# Recognizing a polar loop and its flanking helices in an ArsR-type domain

A surface that mixes charged, polar and oily side chains poses a problem of compensation: each polar group that a binder takes out of water needs a new partner, while the hydrocarbon beside it needs a close fit. Here an antibody Fv faces such a surface on an HTH ArsR-type domain-containing protein from Streptosporangiaceae.

Target sequence: MQMGSDIELTDAARGLLKALASDTRQQILMLFAGGIELTVGQVAERMDLAQSATSTHLATLRDGGVLASRREWKTVYYRADPARIGQALADLQAGLQACCPPAGCSPGACG

Starting Fv: VH: QITLKESGPTLVKPTQTLTLTCTVSGFSVTDNGVHWIRQPPGKALEWLGVIRLDGFTNYNAAFMSRLTITKDNSKNQVVLTMNNMDPVDTATYYCARLGGYDEEIAYWGQGTLVTVSS VL: DIQMTQSPSSLSASVGDRVTITCKASQDIIDEVAWYQQKPGKAPKLLIYDASTRATGVPDRFSGSGYGTDFTFTISSLQPEDIATYFCQQQNDIRTTFGQGTKLEIK

Nothing here has been assayed; all structures and effects on binding are computed predictions. Numbering runs sequentially along each chain, without an antibody scheme. Binder residues are marked heavy or light, and all others are the target's.

The site comprises a short loop, Asp48 to Ala50, and nearby helices. At the start, the heavy chain meets Gln27 and the stretch from Glu45 to Asp48, while the light chain meets Asp23, Thr24 and the helix bearing Ser52 to His57.

## Around Thr24 and Asp48

Trial 1 swaps light isoleucine 94 to valine, and the complex is predicted to be tighter than with the starting design. This CDR-L3 residue keeps its backbone hydrogen bond to Thr24 but now rests against Thr24 and Leu49 instead of Met47, suggesting that the shorter branched side chain seats better. Elsewhere, heavy His35 gains packing against Asp48 and heavy Phe56 against Gln27, while heavy Gly33 loses its backbone hydrogen bond to Asp48. The valine is carried forward.

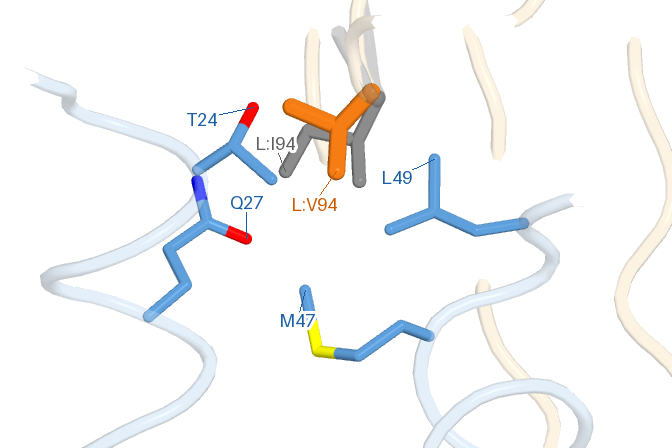
Light isoleucine 94 (gray) to valine (orange), with target Thr24, Gln27, Met47 and Leu49 in blue. The close-ups each come from a single predicted structure, whose polar contacts are dashed; some don't hold up in repeat predictions, and the text doesn't count them.

Trial 2, heavy glycine 33 to tyrosine, is predicted to weaken binding greatly. The CDR-H1 glycine lies just within reach of Asp48, and the tyrosine variant cannot be placed reliably on the target. There may be no room for a ring so near the loop. Glycine stays.

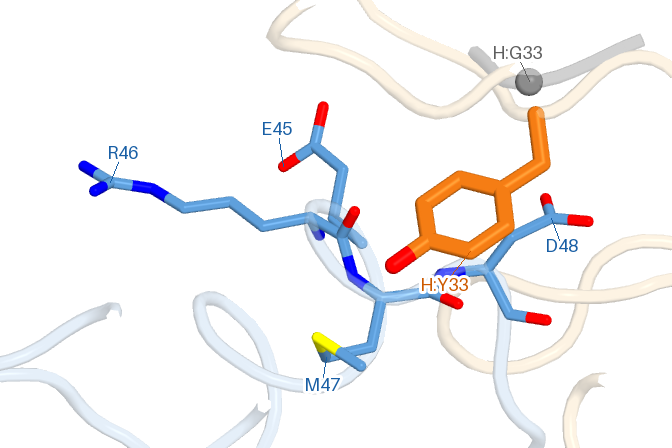
Heavy glycine 33 to tyrosine, overlaid on the earlier pose beside target Glu45 through Asp48.

In trial 3, light aspartate 93 to leucine is expected to be highly detrimental relative to the best design so far. The CDR-L3 aspartate hydrogen-bonds to Thr24, which a leucine side chain cannot do. That loss is a plausible cause, though the variant yields no trustworthy structure. The swap is dropped.

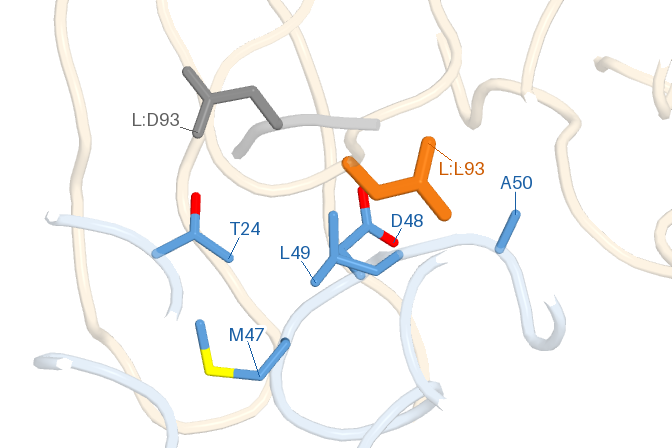
Light aspartate 93 to leucine, overlaid on the earlier pose near target Thr24 and Met47 through Ala50.

Trial 4 swaps heavy asparagine 32 to arginine, and the modelled complex is much tighter. The CDR-H1 asparagine has no lasting contact with the target, whereas arginine forms a salt bridge with Asp48. Its reach and positive charge apparently outweigh the loss of heavy His35's packing against the same aspartate. Arginine is carried forward.

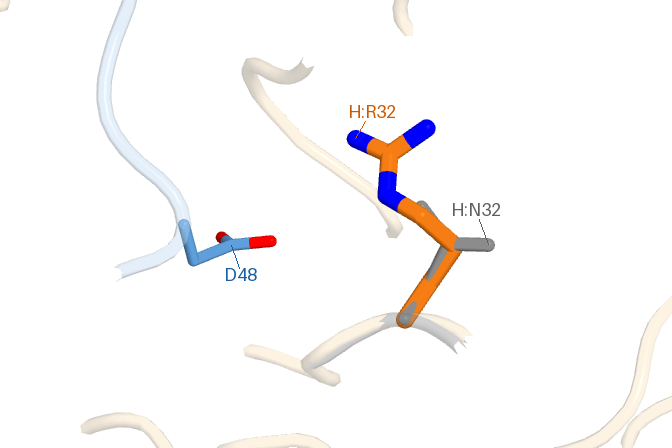
Heavy asparagine 32 to arginine, with target Asp48.

## The helices on either side of the loop

Trial 5, light glutamate 32 to aspartate, has little predicted effect on binding. Either acid at this CDR-L1 position hydrogen-bonds to Ser52 and the backbone of Ala53, and packs against Ala53. The carboxylate seems to matter more than the length of its tether. Glutamate is retained.

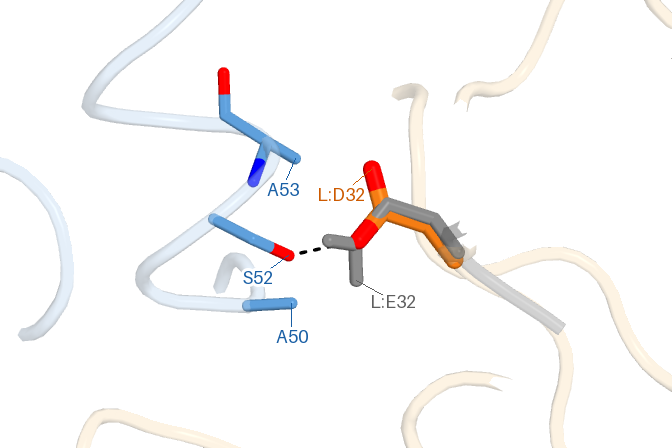
Light glutamate 32 to aspartate, with target Ala50, Ser52 and Ala53.

In trial 6, heavy arginine 52 to methionine is expected to be very harmful to binding. Methionine preserves this CDR-H2 residue's packing against Met47 but forfeits its hydrogen bonds to Gln27 and the Arg46 backbone. Heavy His35 also loses its hydrogen bond to Asp48, heavy Leu53 its contact with Glu45, and light Ile30 its contact with Thr56. New packing and a backbone hydrogen bond from heavy Tyr101 to Asp48 do not compensate. The arginine stays, its polar tip apparently helping to align the interface.

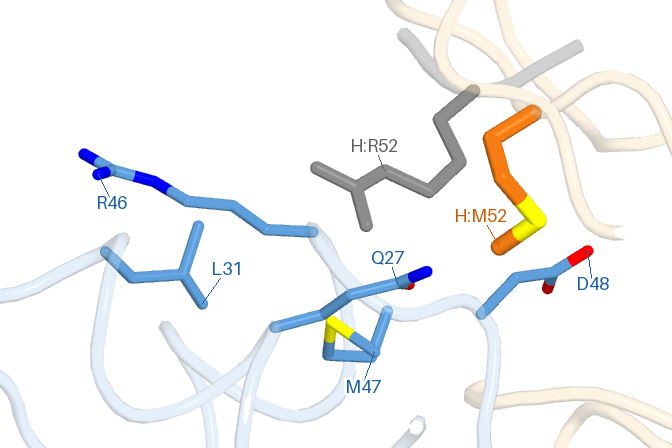
Heavy arginine 52 to methionine, with target Gln27, Arg46, Met47 and Asp48.

Trial 7 swaps heavy aspartate 102 to serine, and the computed complex is about as tight as before. Both residues only graze Gln51 from CDR-H3, so the charge probably contributes little. The swap is not kept.

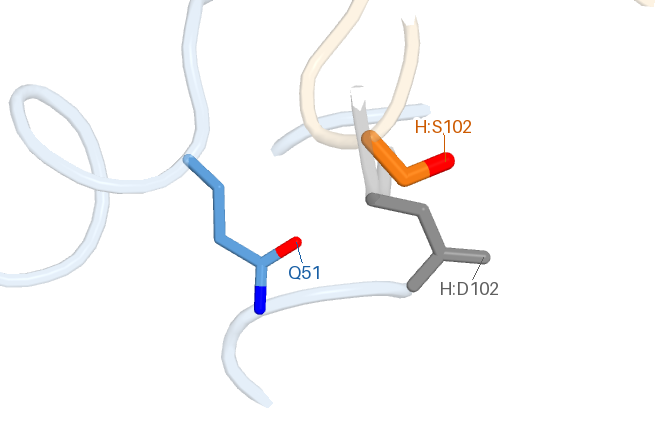
Heavy aspartate 102 to serine, with target Gln51.

Trial 8 pairs heavy arginine 32 to tyrosine with heavy glycine 33 to aspartate, and is predicted to weaken binding sharply. No dependable complex emerges. The pair removes Asp48's salt-bridge partner and puts a like charge nearby; either could hurt, and their shares cannot be separated. Both are discarded.

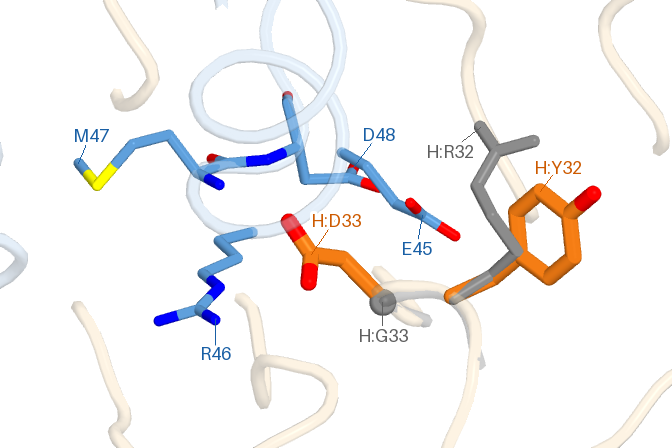
Heavy arginine 32 to tyrosine and glycine 33 to aspartate, overlaid on the earlier pose beside target Glu45 through Asp48.

In trial 9, heavy glycine 100 to tryptophan is expected to be roughly neutral. The CDR-H3 glycine skims Leu49, Ala50 and Gln51, while tryptophan lies against Glu45. The salt bridge from heavy Arg32 to Asp48 disappears, so gain and loss may cancel. Glycine remains.

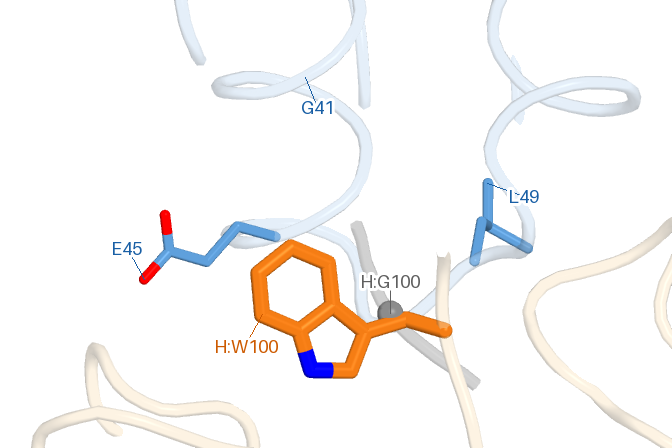
Heavy glycine 100 to tryptophan, with target Gly41, Glu45 and Leu49.

## Where CDR-L3 and CDR-H3 meet the target

Trial 10 swaps light glutamine 91 to leucine, and the complex is predicted to be much like the best design so far in strength. Glutamine brushes Leu49, Ala50 and Ala53, and leucine brushes Leu49 and Ala53. Neither engages firmly, which may explain the indifference to polarity. Glutamine stays.

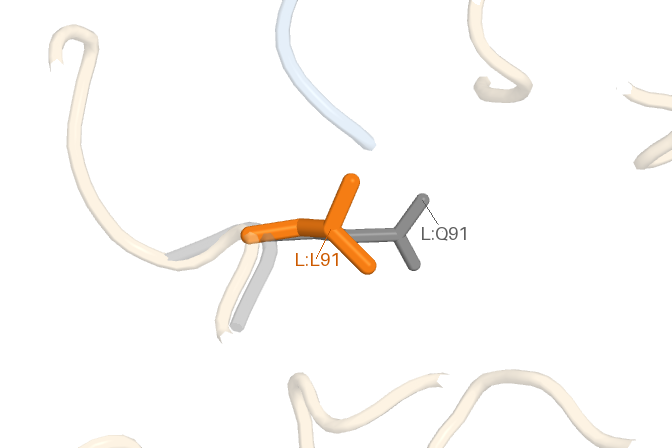
Light glutamine 91 to leucine, with no target residue near enough to draw.

Trial 11 applies light aspartate 93 to leucine again, now alongside heavy Arg32, and weakens predicted binding. The hydrogen bond to Thr24 gives way to glancing contacts with Ser22, Thr24, Leu49 and His57. Although heavy Glu103 gains packing against Ala50, loose hydrocarbon contact seems a poor substitute for the polar bond. Aspartate is retained.

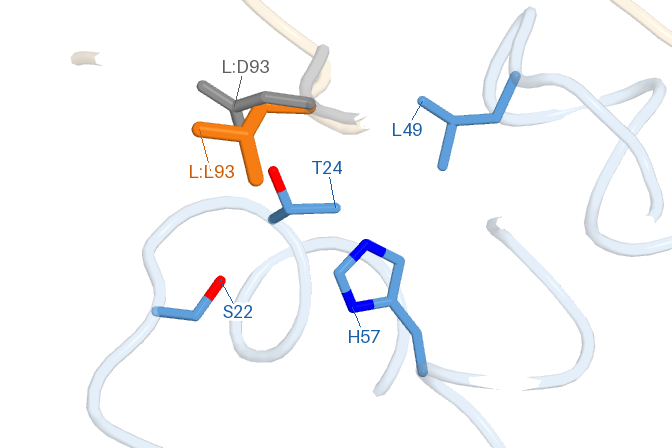
Light aspartate 93 to leucine, with target Ser22, Thr24, Leu49 and His57.

In trial 12, light asparagine 92 to glutamine is expected to be about neutral. Both hydrogen-bond to His57 through their own backbone, which presumably leaves the side chain some freedom. The swap is not adopted.

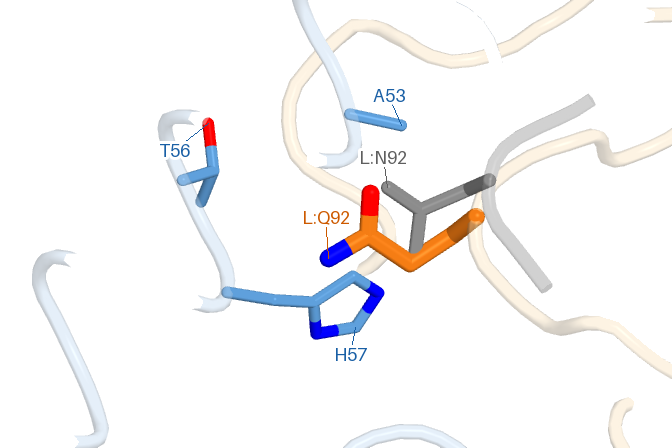
Light asparagine 92 to glutamine, with target Ala53, Thr56 and His57.

Trial 13 swaps heavy leucine 98 to tyrosine, giving a looser modelled complex. The CDR-H3 leucine has no persistent target contact, and tyrosine only just reaches Asp48. Heavy Gly100 gains a backbone-to-backbone hydrogen bond with Leu49 and heavy Glu103 packs against Ala50, but heavy Arg52 loses its bond to the Arg46 backbone. The ring may shift the interface at that bond's expense. Leucine stays.

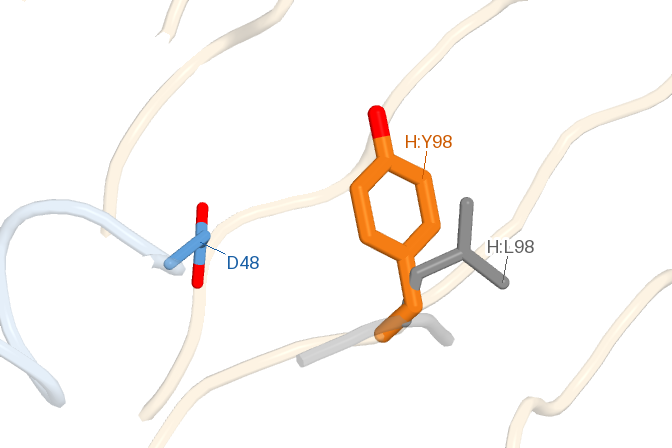
Heavy leucine 98 to tyrosine, with target Asp48.

Trial 14, light glutamine 91 to tryptophan, is predicted to weaken binding. The faint contacts with Leu49, Ala50 and Ala53 persist and do not explain the result. Since leucine is tolerated here, bulk is a possible cause. The swap is dropped.

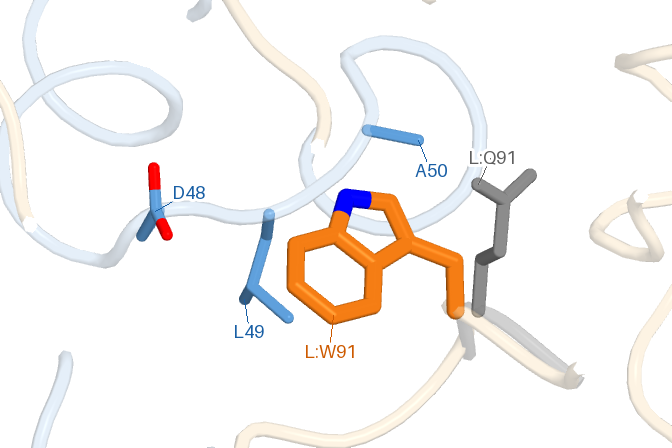
Light glutamine 91 to tryptophan, with target Asp48, Leu49 and Ala50.

## CDR-H2 and the surrounding loops

In trial 15, heavy arginine 52 to alanine with heavy asparagine 58 to arginine is expected to be strongly detrimental. Both original residues hydrogen-bond to Gln27, and heavy Arg52 also holds Arg46 and Met47. The variant finds no convincing orientation, suggesting that a nearby positive charge cannot replace those contacts, though neither swap is tested alone. Neither is kept.

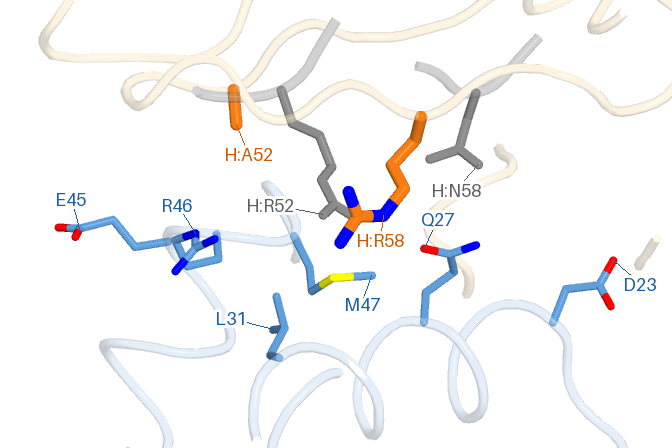
Heavy arginine 52 to alanine and asparagine 58 to arginine, overlaid on the earlier pose near target Asp23, Gln27, Arg46 and Met47.

Trial 16 combines heavy leucine 53 to isoleucine with heavy glutamate 104 to tyrosine, and the complex is predicted to be tighter. Isoleucine packs against Glu45 and Arg46 as leucine does, and neither residue at heavy 104, in CDR-H3, holds a stable target contact. The differences lie elsewhere: heavy Leu98 settles against Asp48 and Leu49, light Asp50 hydrogen-bonds to Ser52, and heavy Arg32 loses its salt bridge. The benefit appears indirect and cannot be assigned to either swap. Both are carried forward.

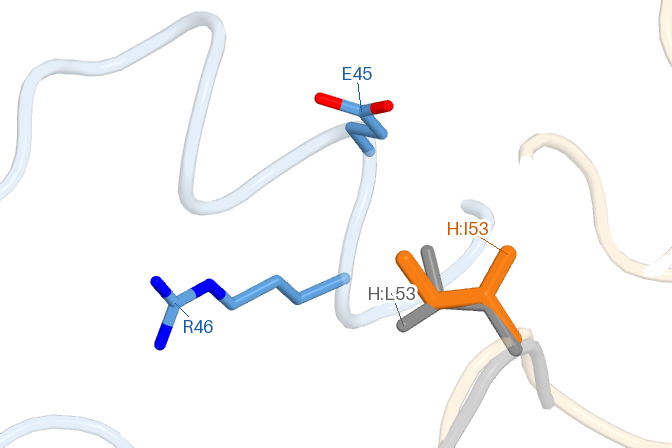
Heavy leucine 53 to isoleucine, with target Glu45 and Arg46.

Trial 17, heavy arginine 32 to tyrosine with light glutamine 91 to asparagine, greatly weakens predicted binding. In the best design so far, heavy Arg32 only grazes Asp48, and light Gln91 skims the loop and Ala53. Such slight contacts explain little, and the variant has no reliable structure to inspect. Losing positive charge near Asp48 may contribute. Both swaps are discarded.

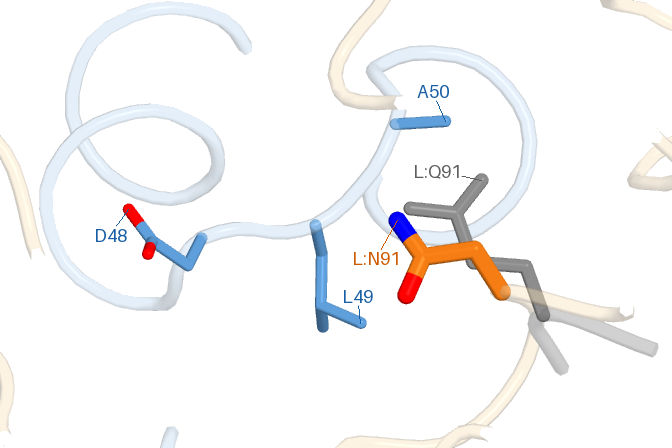
Light glutamine 91 to asparagine, with target Asp48, Leu49 and Ala50.

In trial 18, heavy isoleucine 53 to glutamate with light isoleucine 30 to tyrosine is expected to be severely detrimental. The heavy isoleucine rests against Glu45 and Arg46, and the light one, in CDR-L1, against Thr56. Repulsion from Glu45 and crowding at Thr56 are both conceivable, but the variant's placement is too uncertain to tell. The isoleucines stay.

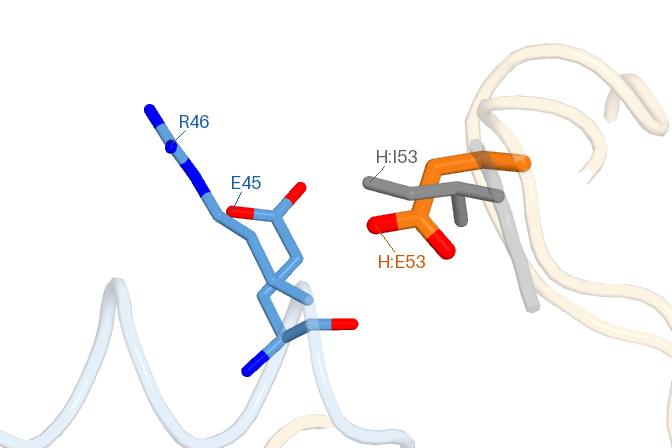
Heavy isoleucine 53 to glutamate, overlaid on the earlier pose beside target Glu45 and Arg46.

## The interface as a whole

The best design overall is that of trial 16, carrying light Val94 and heavy Arg32, Ile53 and Tyr104. It is predicted to bind far better than the start, with moderate confidence in the modelled interface.

Final Fv: VH: QITLKESGPTLVKPTQTLTLTCTVSGFSVTDRGVHWIRQPPGKALEWLGVIRIDGFTNYNAAFMSRLTITKDNSKNQVVLTMNNMDPVDTATYYCARLGGYDEYIAYWGQGTLVTVSS VL: DIQMTQSPSSLSASVGDRVTITCKASQDIIDEVAWYQQKPGKAPKLLIYDASTRATGVPDRFSGSGYGTDFTFTISSLQPEDIATYFCQQQNDVRTTFGQGTKLEIK

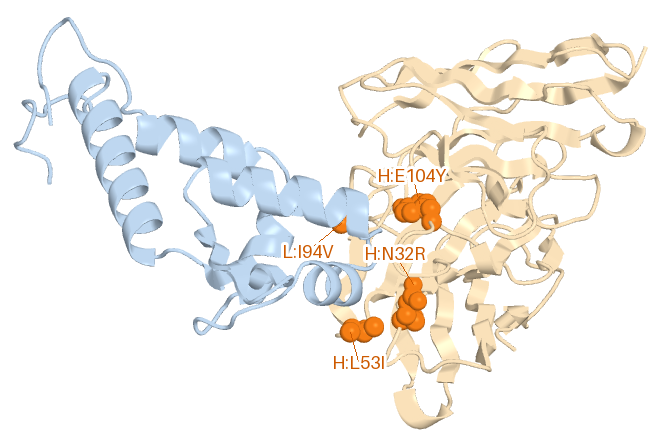
The whole final complex, with the target pale blue, the binder pale orange and the side chains that differ from the start as orange spheres.

The predictions favor a binder that gives the target's polar groups well-placed partners. Around Asp48, that means a hydrogen-bonding histidine at heavy 35, glycine at heavy 33 and arginine at heavy 32, although the arginine's salt bridge does not always form. Heavy Arg52 links Gln27 to the Arg46 backbone, with heavy Asn58 also bonding to Gln27. On the light chain, acids at 32 and 50 meet Ser52, an acid at 93 meets Thr24, arginine at 95 pairs with Asp23, and the backbone at 92 holds His57.

Between these bonds, the favored packing comes from modest aliphatic side chains at light 30 and 94 and heavy 53 and 98. The predictions disfavor replacing heavy Arg52 or light Asp93 with nonpolar residues, and placing aromatic bulk at heavy 33, heavy 98 or light 91. New acids facing Glu45 or Asp48, and tyrosine at heavy 32, also look unfavorable, though that evidence comes only from paired swaps.